# Substitutions in a nanobody modelled against a cupin domain protein

## The starting design

The starting design was a 114-residue nanobody (VHH) directed at a cupin domain-containing protein from an Armatimonadota bacterium. All structures and effects on binding described here came from computational prediction, not laboratory testing.

Target sequence: MAKISIDSLVEFGDTFVRKNLADIPELQMNLVTLPAGQSLPAHNANSNVRLLVLQGELTVDVAGDMITLGVHEMADTTTGTPMQIMNKSAVDTAFLVIKTPNPES

Starting nanobody sequence: QVQLVESGGGLVQVGGSLRLSCVVSGSDFSLYDVGWYRQAPGKRREMVADITNGDIIDYAGSVKGRFTISRDNAKKTSYLQMNNVKPEDTGVYYCRLQLLNSYWGQGTQVTVSS

Structure prediction before any mutation:
Amino acid sequence: MAKISIDSLVEFGDTFVRKNLADIPELQMNLVTLPAGQSLPAHNANSNVRLLVLQGELTVDVAGDMITLGVHEMADTTTGTPMQIMNKSAVDTAFLVIKTPNPES
Amino acid sequence: QVQLVESGGGLVQVGGSLRLSCVVSGSDFSLYDVGWYRQAPGKRREMVADITNGDIIDYAGSVKGRFTISRDNAKKTSYLQMNNVKPEDTGVYYCRLQLLNSYWGQGTQVTVSS
């Protein structure tokens, strides 16, 4: 049994950082940090995805619908949904990406 | 759309060297972590080496000191230099790009012979 302190893992650099927190067949969980004003490439969701904001603010395009998530807000989407995760805010943002099932197993 | 093509596989004698390449198209390569994996017949695919978008490198214990991963963001290419190869290095070698999704190449065969 191990404790994970997310605060100790949050790091901001010149571009996004991804750190894996869980990688089992049932679930993939990554901590992602995305500097202010940066965006990740658009893609299609490869699993059922949940995004949970821990710090800052995200803007997420889900099949053309723009959604803004603040601290402790969550959005979800299903496999195949086109999406893009963006930090359009002035603050560095940290969030979890949770996928069930693990698309890599 | 992201595409990965591995090359450089083939037959190599025990103790020899081989250099694998993974050429990527359809992405901003510099954002992705790059990994090399291998699979021998009847075995699970295993990690060999990984290099992050921040140039942090990790190796499997079985290849540390013999293999070197690198990346050239301008050429959108990752390399796996395999030195002092052993029979257990035989397998299909796959390149992996990872950001939110993973993308895999089709693999290149490496066969180590005595």

Residues are numbered sequentially along each chain, not by an antibody scheme.

CDR3 supplied most of the interface. Its Leu99 packed against target Phe16, Leu40 and Pro41, and Leu100 against target Leu40 and His43, while their backbones hydrogen-bonded to target Arg18 and Lys99, respectively. Binder Gln98 packed against and hydrogen-bonded to target Arg18. Binder Asn101 hydrogen-bonded to the target's Asn46, Lys99 and Asn44 backbone. Target Glu104 formed a salt bridge with binder Arg96 and a hydrogen bond with binder Ser102.

In CDR1, Leu31 lay against target Phe16 and Pro41, and Asp33 formed a salt bridge with target Arg18. In CDR2, Asn53 hydrogen-bonded to the backbone of target Phe16.

Each mutant was made from, and compared with, the best design so far, termed the reference.

## Asn53→Arg

Introducing Asn53→Arg gave looser predicted binding. The mutant could not be placed reliably on the target, so its contacts were unknown. Long, charged arginine may be a poor replacement for a short amide bonded to the backbone of target Phe16. The starting design remained the reference.

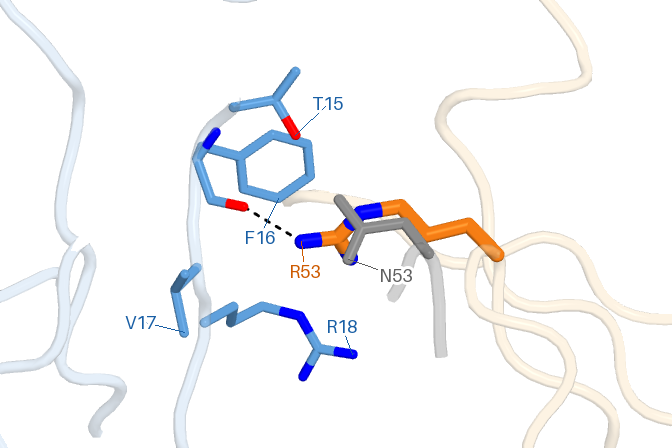
Asn53→Arg beside target Thr15, Phe16, Val17 and Arg18, with the old side chain gray, the new one orange and target residues blue. These views use one predicted model apiece and draw its polar contacts as dashes; the text counts only contacts that most of the models share.

## Asn53→Arg, Ile56→Thr and Asp58→Lys

Swapping in Asn53→Arg, Ile56→Thr and Asp58→Lys left the nanobody a weaker predicted binder, again with an uncertain placement. Binder Ile56 and Asp58 had made no consistent target contact, and changing them did not rescue Arg53. The set was dropped.

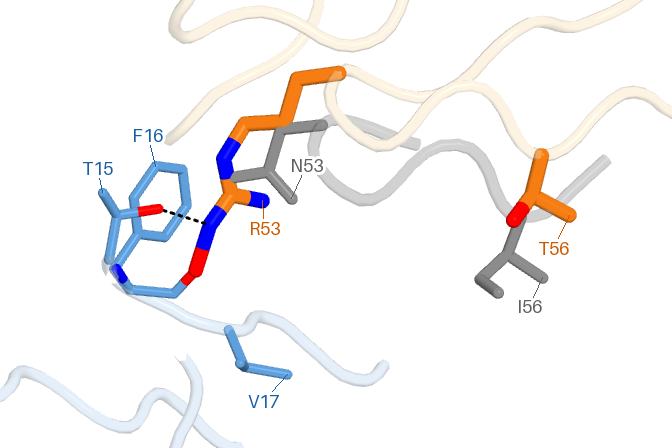
Asn53→Arg and Ile56→Thr with target Thr15, Phe16 and Val17.

## Asn53→Phe, Gln98→Glu and Ser102→Lys

Together, Asn53→Phe, Gln98→Glu and Ser102→Lys strongly disfavored binding in the model and were discarded. The original side chains had hydrogen-bonded to target Phe16, Arg18 and Glu104, respectively. Although the new charges were in principle complementary to the latter two, no dependable complex emerged, and no single substitution could be blamed.

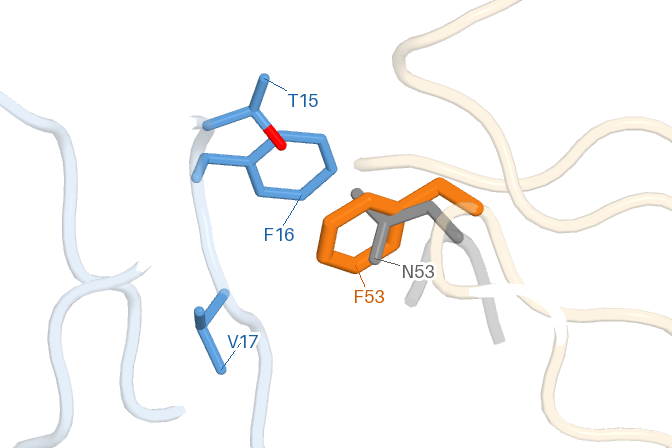
Asn53→Phe with target Thr15, Phe16 and Val17.

## Asn53→Met

Asn53→Met made predicted binding much weaker and was rejected. The binding mode was unresolved, but methionine lacks the amide that had bonded to the backbone of target Phe16, suggesting that this position needed a polar group.

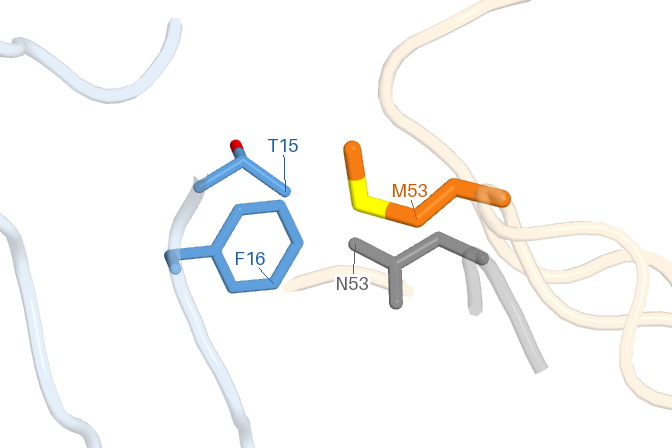
Asn53→Met with target Thr15 and Phe16.

## Asn53→Leu, Gln98→Asp and Asn101→Gln

With Asn53→Leu, Gln98→Asp and Asn101→Gln, predicted binding moved sharply downward, and no trustworthy pose was found. Leucine could not offer a side-chain hydrogen bond to target Phe16, and the other substitutions altered the binder's reach toward target Arg18, Asn44 and Asn46. Their separate effects were unknown, and the reference stood.

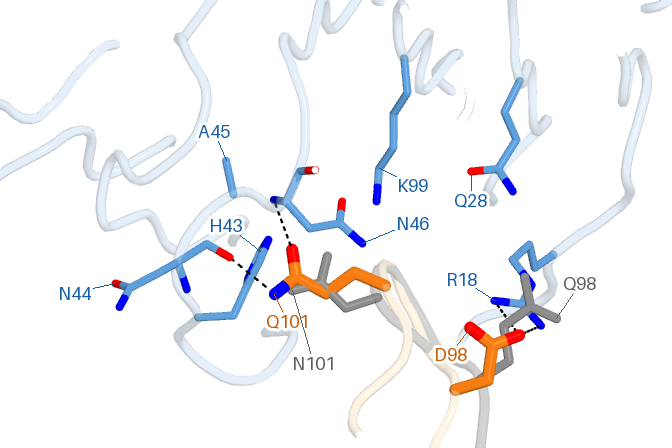
Asn101→Gln and Gln98→Asp with target Arg18, His43, Asn44, Asn46 and Lys99.

## Leu31→Asn, Arg96→Asn and Gln98→Asn

When Leu31→Asn, Arg96→Asn and Gln98→Asn were introduced, modelled binding became far looser and the nanobody's position unclear. The set removed a hydrophobic partner of target Phe16 and Pro41 and the charge paired with target Glu104, and shortened the side chain meeting target Arg18. Any of these could have contributed, and none was kept.

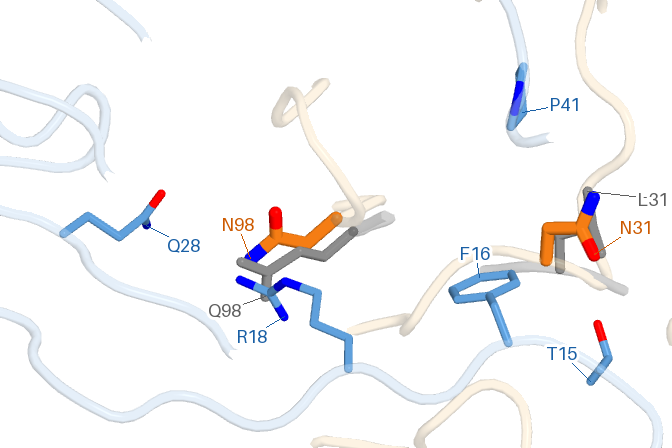
Leu31→Asn and Gln98→Asn with target Phe16, Arg18 and Pro41.

## Leu31→Arg, Gln98→Lys and Asn101→Met

Exchanging three residues, Leu31→Arg, Gln98→Lys and Asn101→Met, produced a much weaker predicted binder, which was set aside. No credible docking was obtained. Plausible causes included a charge against the nonpolar target Phe16 and Pro41, repulsion between binder Lys98 and target Arg18, and loss of the hydrogen bonding of binder Asn101.

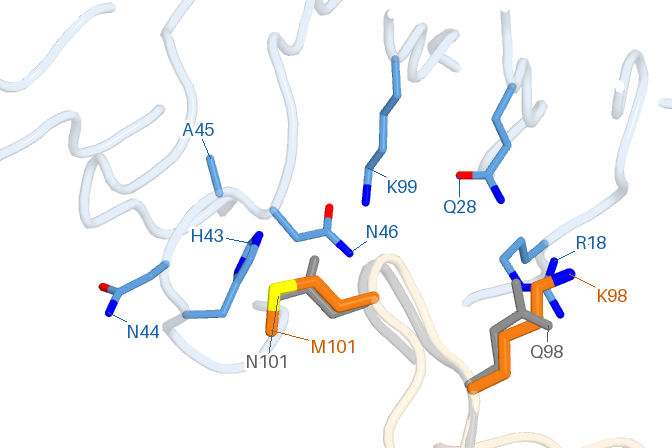
Asn101→Met and Gln98→Lys, overlaid on the earlier design's pose, with target Arg18, Asn44, Asn46 and Lys99.

## Leu100→Phe, Ser102→Ala and Tyr103→Phe

Within CDR3, Leu100→Phe, Ser102→Ala and Tyr103→Phe heavily disfavored predicted binding and left the pose undetermined. Phenylalanine may have been too bulky for the space binder Leu100 filled beside target Leu40 and His43, and alanine lacked the hydroxyl that had bonded to target Glu104. Binder Tyr103 had only grazed target His43. The reference was unchanged.

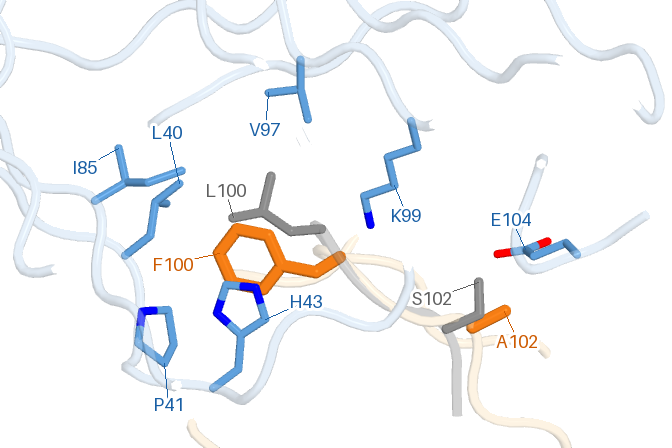
Leu100→Phe and Ser102→Ala with target Leu40, His43, Ile85 and Glu104.

## Asn53→Phe, Ile56→Ser and Asp58→Lys

Asn53→Phe, Ile56→Ser and Asp58→Lys made computed binding far weaker, with no reliable model of the complex, and were not retained. Of the replaced residues, only Asn53 had steadily contacted the target, making loss of its hydrogen bond a likely, though untested, explanation.

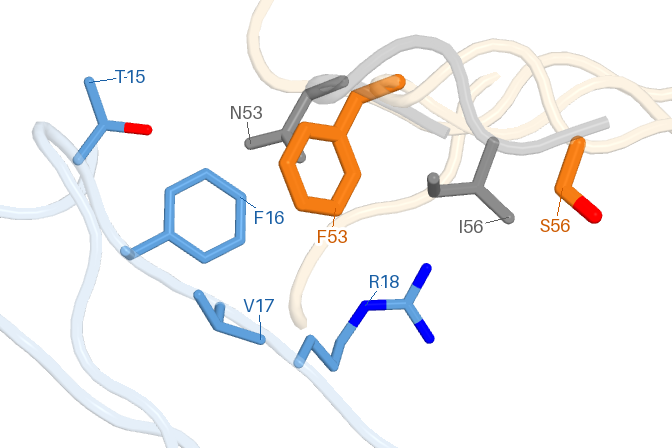
Asn53→Phe and Ile56→Ser with target Thr15, Phe16, Val17 and Arg18.

## Asn53→His

For Asn53→His, the predicted direction of binding was upward. Histidine preserved the hydrogen bond to the backbone of target Phe16 and added packing against target Thr15 and Phe16. Its compact polar ring apparently combined a suitably placed hydrogen-bonding group with a flat packing surface, which arginine and methionine had not. This mutant became the reference.

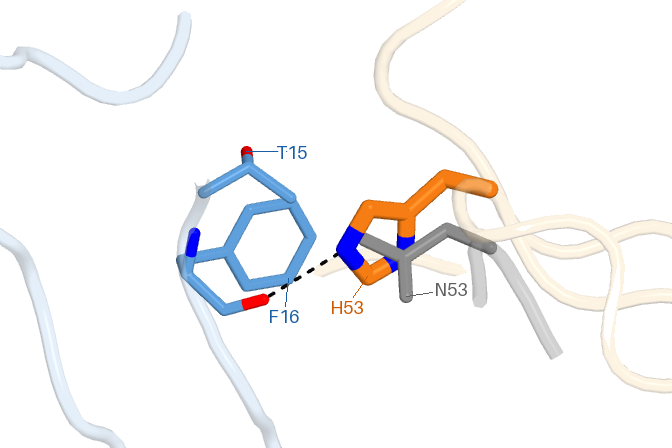
Asn53→His with target Thr15 and Phe16.

## Leu31→Phe, Arg96→Lys and Asn101→Ser

Introducing Leu31→Phe, Arg96→Lys and Asn101→Ser loosened predicted binding. Binder Leu31 had packed only on target Pro41 in the new reference, whereas Phe31 also reached target Phe16, Gln38 and Leu40. Binder Lys96 maintained the salt bridge to target Glu104.

Binder Ser101 kept the bond to the target's Asn44 backbone and packed on target His43 and Asn46, but lacked the hydrogen bonds to target Asn46 and Lys99. Binder Leu99 also lost its packing on target Leu40. These losses may have outweighed the gains, and the His53 design remained the reference.

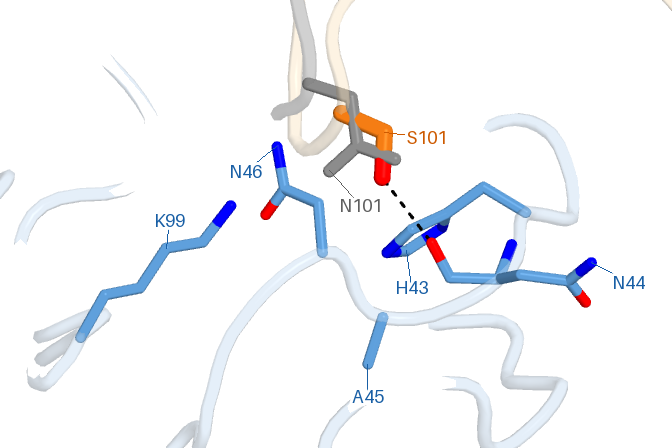
Asn101→Ser with target His43, Asn44, Asn46 and Lys99.

## Tyr32→Lys, His53→Tyr and Leu99→Val

Swapping in Tyr32→Lys, His53→Tyr and Leu99→Val left a far weaker predicted binder with no well-defined placement. Binder Tyr32 had merely brushed target Pro41. Tyrosine may have been too long to reproduce the hydrogen bond of binder His53, and valine too short to span target Phe16, Leu40 and Pro41. The set was discarded.

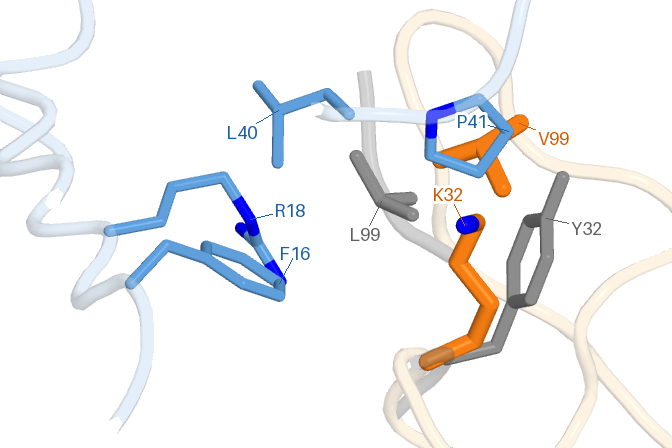
Leu99→Val and Tyr32→Lys, overlaid on the earlier design's pose, with target Phe16, Arg18, Leu40 and Pro41.

## Leu100→Thr, Asn101→Tyr and Ser102→Asp

The adjacent substitutions Leu100→Thr, Asn101→Tyr and Ser102→Asp strongly disfavored modelled binding and were rejected. The complex was too uncertain to inspect. Threonine offered less nonpolar surface to target Leu40 and His43, tyrosine could have crowded the site by target Asn44 and Asn46, and aspartate could have repelled target Glu104.

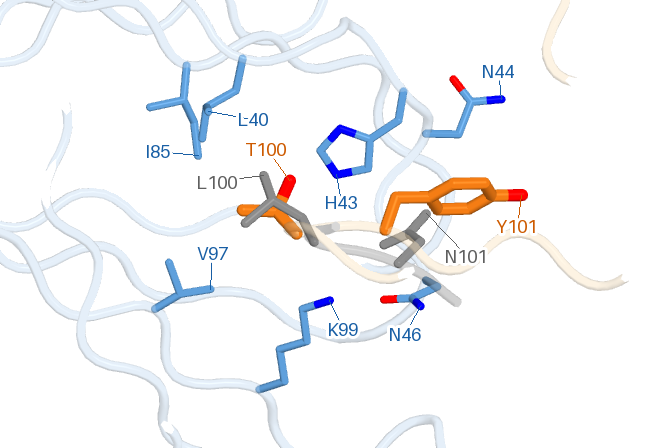
Asn101→Tyr and Leu100→Thr with target Leu40, His43, Asn44, Asn46 and Lys99.

## Leu31→Phe, Gly54→Leu and Arg96→Lys

Leu31→Phe, Gly54→Leu and Arg96→Lys made predicted binding stronger, and all were carried into the new reference. Binder Phe31 extended packing from target Pro41 to Phe16 and Leu40, a nonpolar patch suited to an aromatic ring. Binder Leu54 lightly touched target Thr15 and Val17, where glycine had made no steady contact, and Lys96 retained the bridge to target Glu104.

Phe31 and Lys96 had also appeared in a weaker mutant. The difference therefore lay in adding Leu54, keeping Asn101, or both.

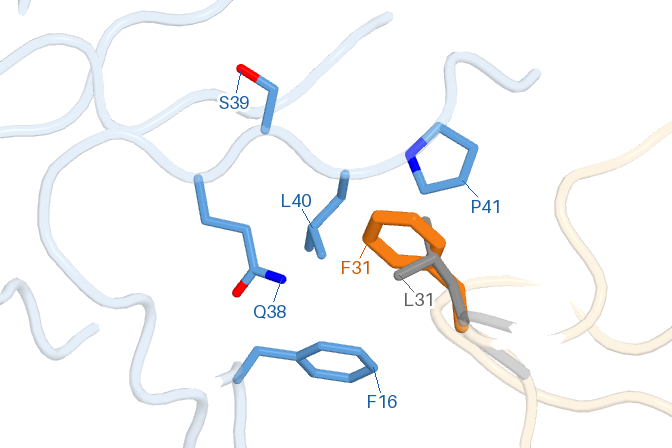
Leu31→Phe with target Phe16, Gln38, Leu40 and Pro41.

## Asn101→Ser

With Asn101→Ser alone, predicted binding showed essentially no change. Serine kept the hydrogen bond to the target's Asn44 backbone but gave up the bond and packing with target Asn46, while binder Phe31 gained packing on target Gln38. The Asn46 contacts thus appeared dispensable in this background. The reference kept Asn101.

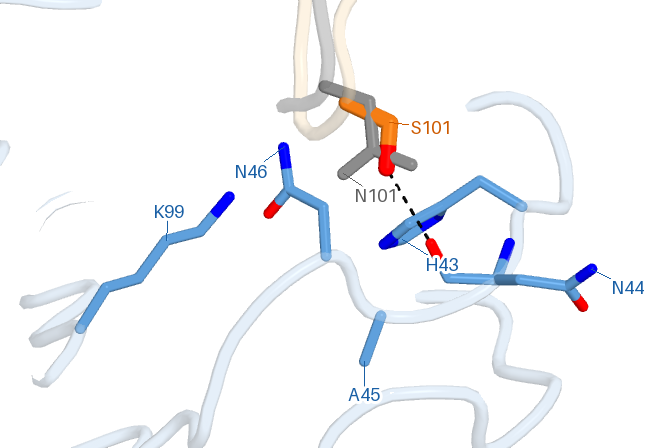
Asn101→Ser with target His43, Asn44, Ala45 and Asn46.

## Asp28→Glu, Gln98→Asp and Asn101→Ser

When Asp28→Glu, Gln98→Asp and Asn101→Ser were introduced, predicted binding tightened, and this mutant became the reference. Binder Gln98 had by now only packed against target Arg18, whereas Asp98 formed a salt bridge with it, despite lying near the like-charged target Glu104. Binder Ser101 packed on target His43 and held the bond to the Asn44 backbone, and binder Tyr32 gained packing on target Pro41.

Neither residue at binder position 28 made steady target contact, and Ser101 alone had been neutral, so the salt bridge was the likeliest source of the gain. Asp98 was not tested alone, however, and had earlier appeared in a much weaker combination.

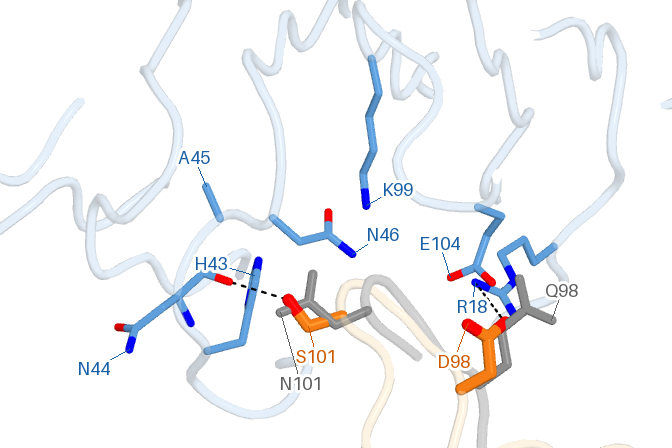
Asn101→Ser and Gln98→Asp with target Arg18, His43, Asn44 and Glu104.

## Tyr32→Pro, Asp33→Tyr and Leu99→Tyr

Exchanging Tyr32→Pro, Asp33→Tyr and Leu99→Tyr yielded a much weaker predicted binder that could not be positioned with confidence. The set removed a ring that had rested on target Pro41 and an acid paired with target Arg18. Proline may also have distorted CDR1, and binder Tyr99 may have crowded target Phe16 and Pro41. None was adopted.

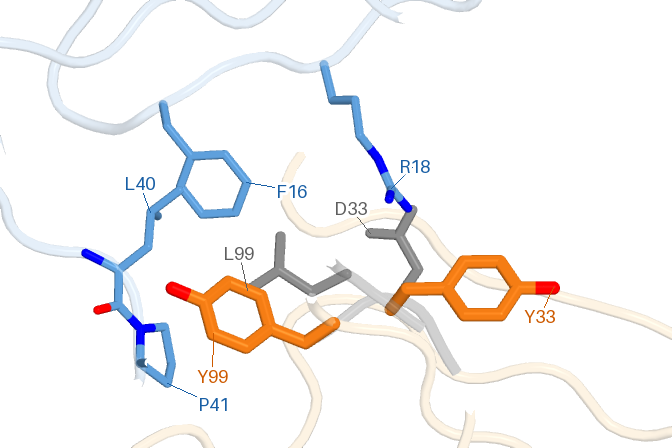
Leu99→Tyr and Asp33→Tyr, overlaid on the earlier design's pose, with target Phe16, Arg18, Leu40 and Pro41.

## Asp98→Ser, Leu99→Met and Ser102→Asp

In CDR3, Asp98→Ser, Leu99→Met and Ser102→Asp disfavored predicted binding. Binder Met99 reproduced leucine's packing on target Phe16 and Pro41 and its backbone bond to target Arg18. However, binder Ser98 made only marginal contact with Arg18 in place of the salt bridge, and Asp102 replaced a hydrogen bond to target Glu104 with a nearby like charge. Binder Tyr32 also lost its packing on target Pro41. The electrostatic changes probably explained the decline, and the reference stood.

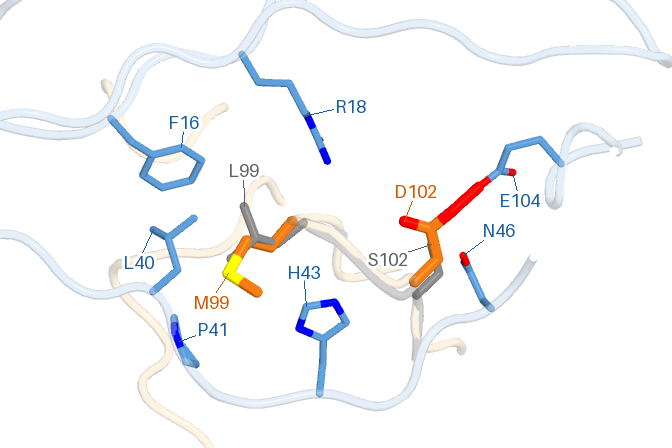
Leu99→Met and Ser102→Asp with target Phe16, Arg18, Pro41 and Glu104.

## The final design and the target's preferences

The best design carried Asp28→Glu, Leu31→Phe, Asn53→His, Gly54→Leu, Arg96→Lys, Gln98→Asp and Asn101→Ser. It was predicted to bind far better than the starting design, and its interface was modelled with confidence.

Final nanobody sequence: QVQLVESGGGLVQVGGSLRLSCVVSGSEFSFYDVGWYRQAPGKRREMVADITHLDIIDYAGSVKGRFTISRDNAKKTSYLQMNNVKPEDTGVYYCKLDLLSSYWGQGTQVTVSS

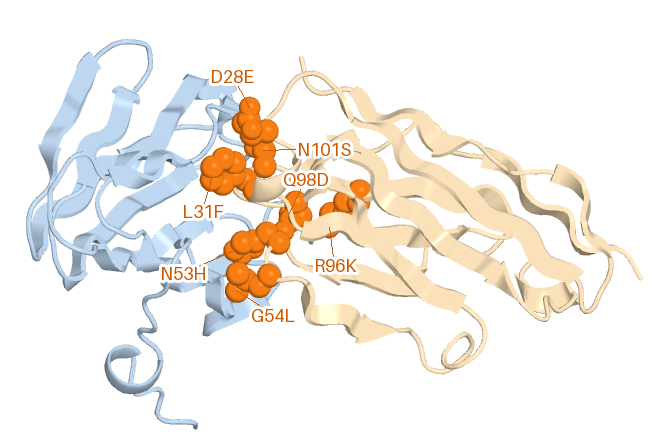
The whole final complex, with the target pale blue, the binder pale orange and side chains that differ from the start as orange spheres.

The predictions favored hydrophobic cover for the target's nonpolar surface. Binder Phe31, Tyr32 and Leu99 gathered around target Pro41, with Phe31 and Leu99 also covering Phe16, while binder Leu100 lay against target Leu40, His43 and Ile85. The backbones of both leucines also hydrogen-bonded to the target. At binder position 53 the predictions favored a compact polar side chain able to bond to the target's Phe16 backbone, and histidine there was the only improvement traced to a single substitution.

Around this core, the favored pattern was complementary charge. Binder Asp33 and Asp98 paired with target Arg18, while a basic residue at binder position 96 and the Ser102 hydroxyl engaged target Glu104. At binder position 101, either asparagine or serine reached the target's Asn44 backbone.

The predictions argued against methionine or arginine at binder position 53. Less directly, because the evidence came from combined substitutions, they also argued against other nonpolar or bulky residues there, polar residues at 31, replacing the leucines at 99 and 100, long side chains at 101, a positive charge at 98 and an acid at 102.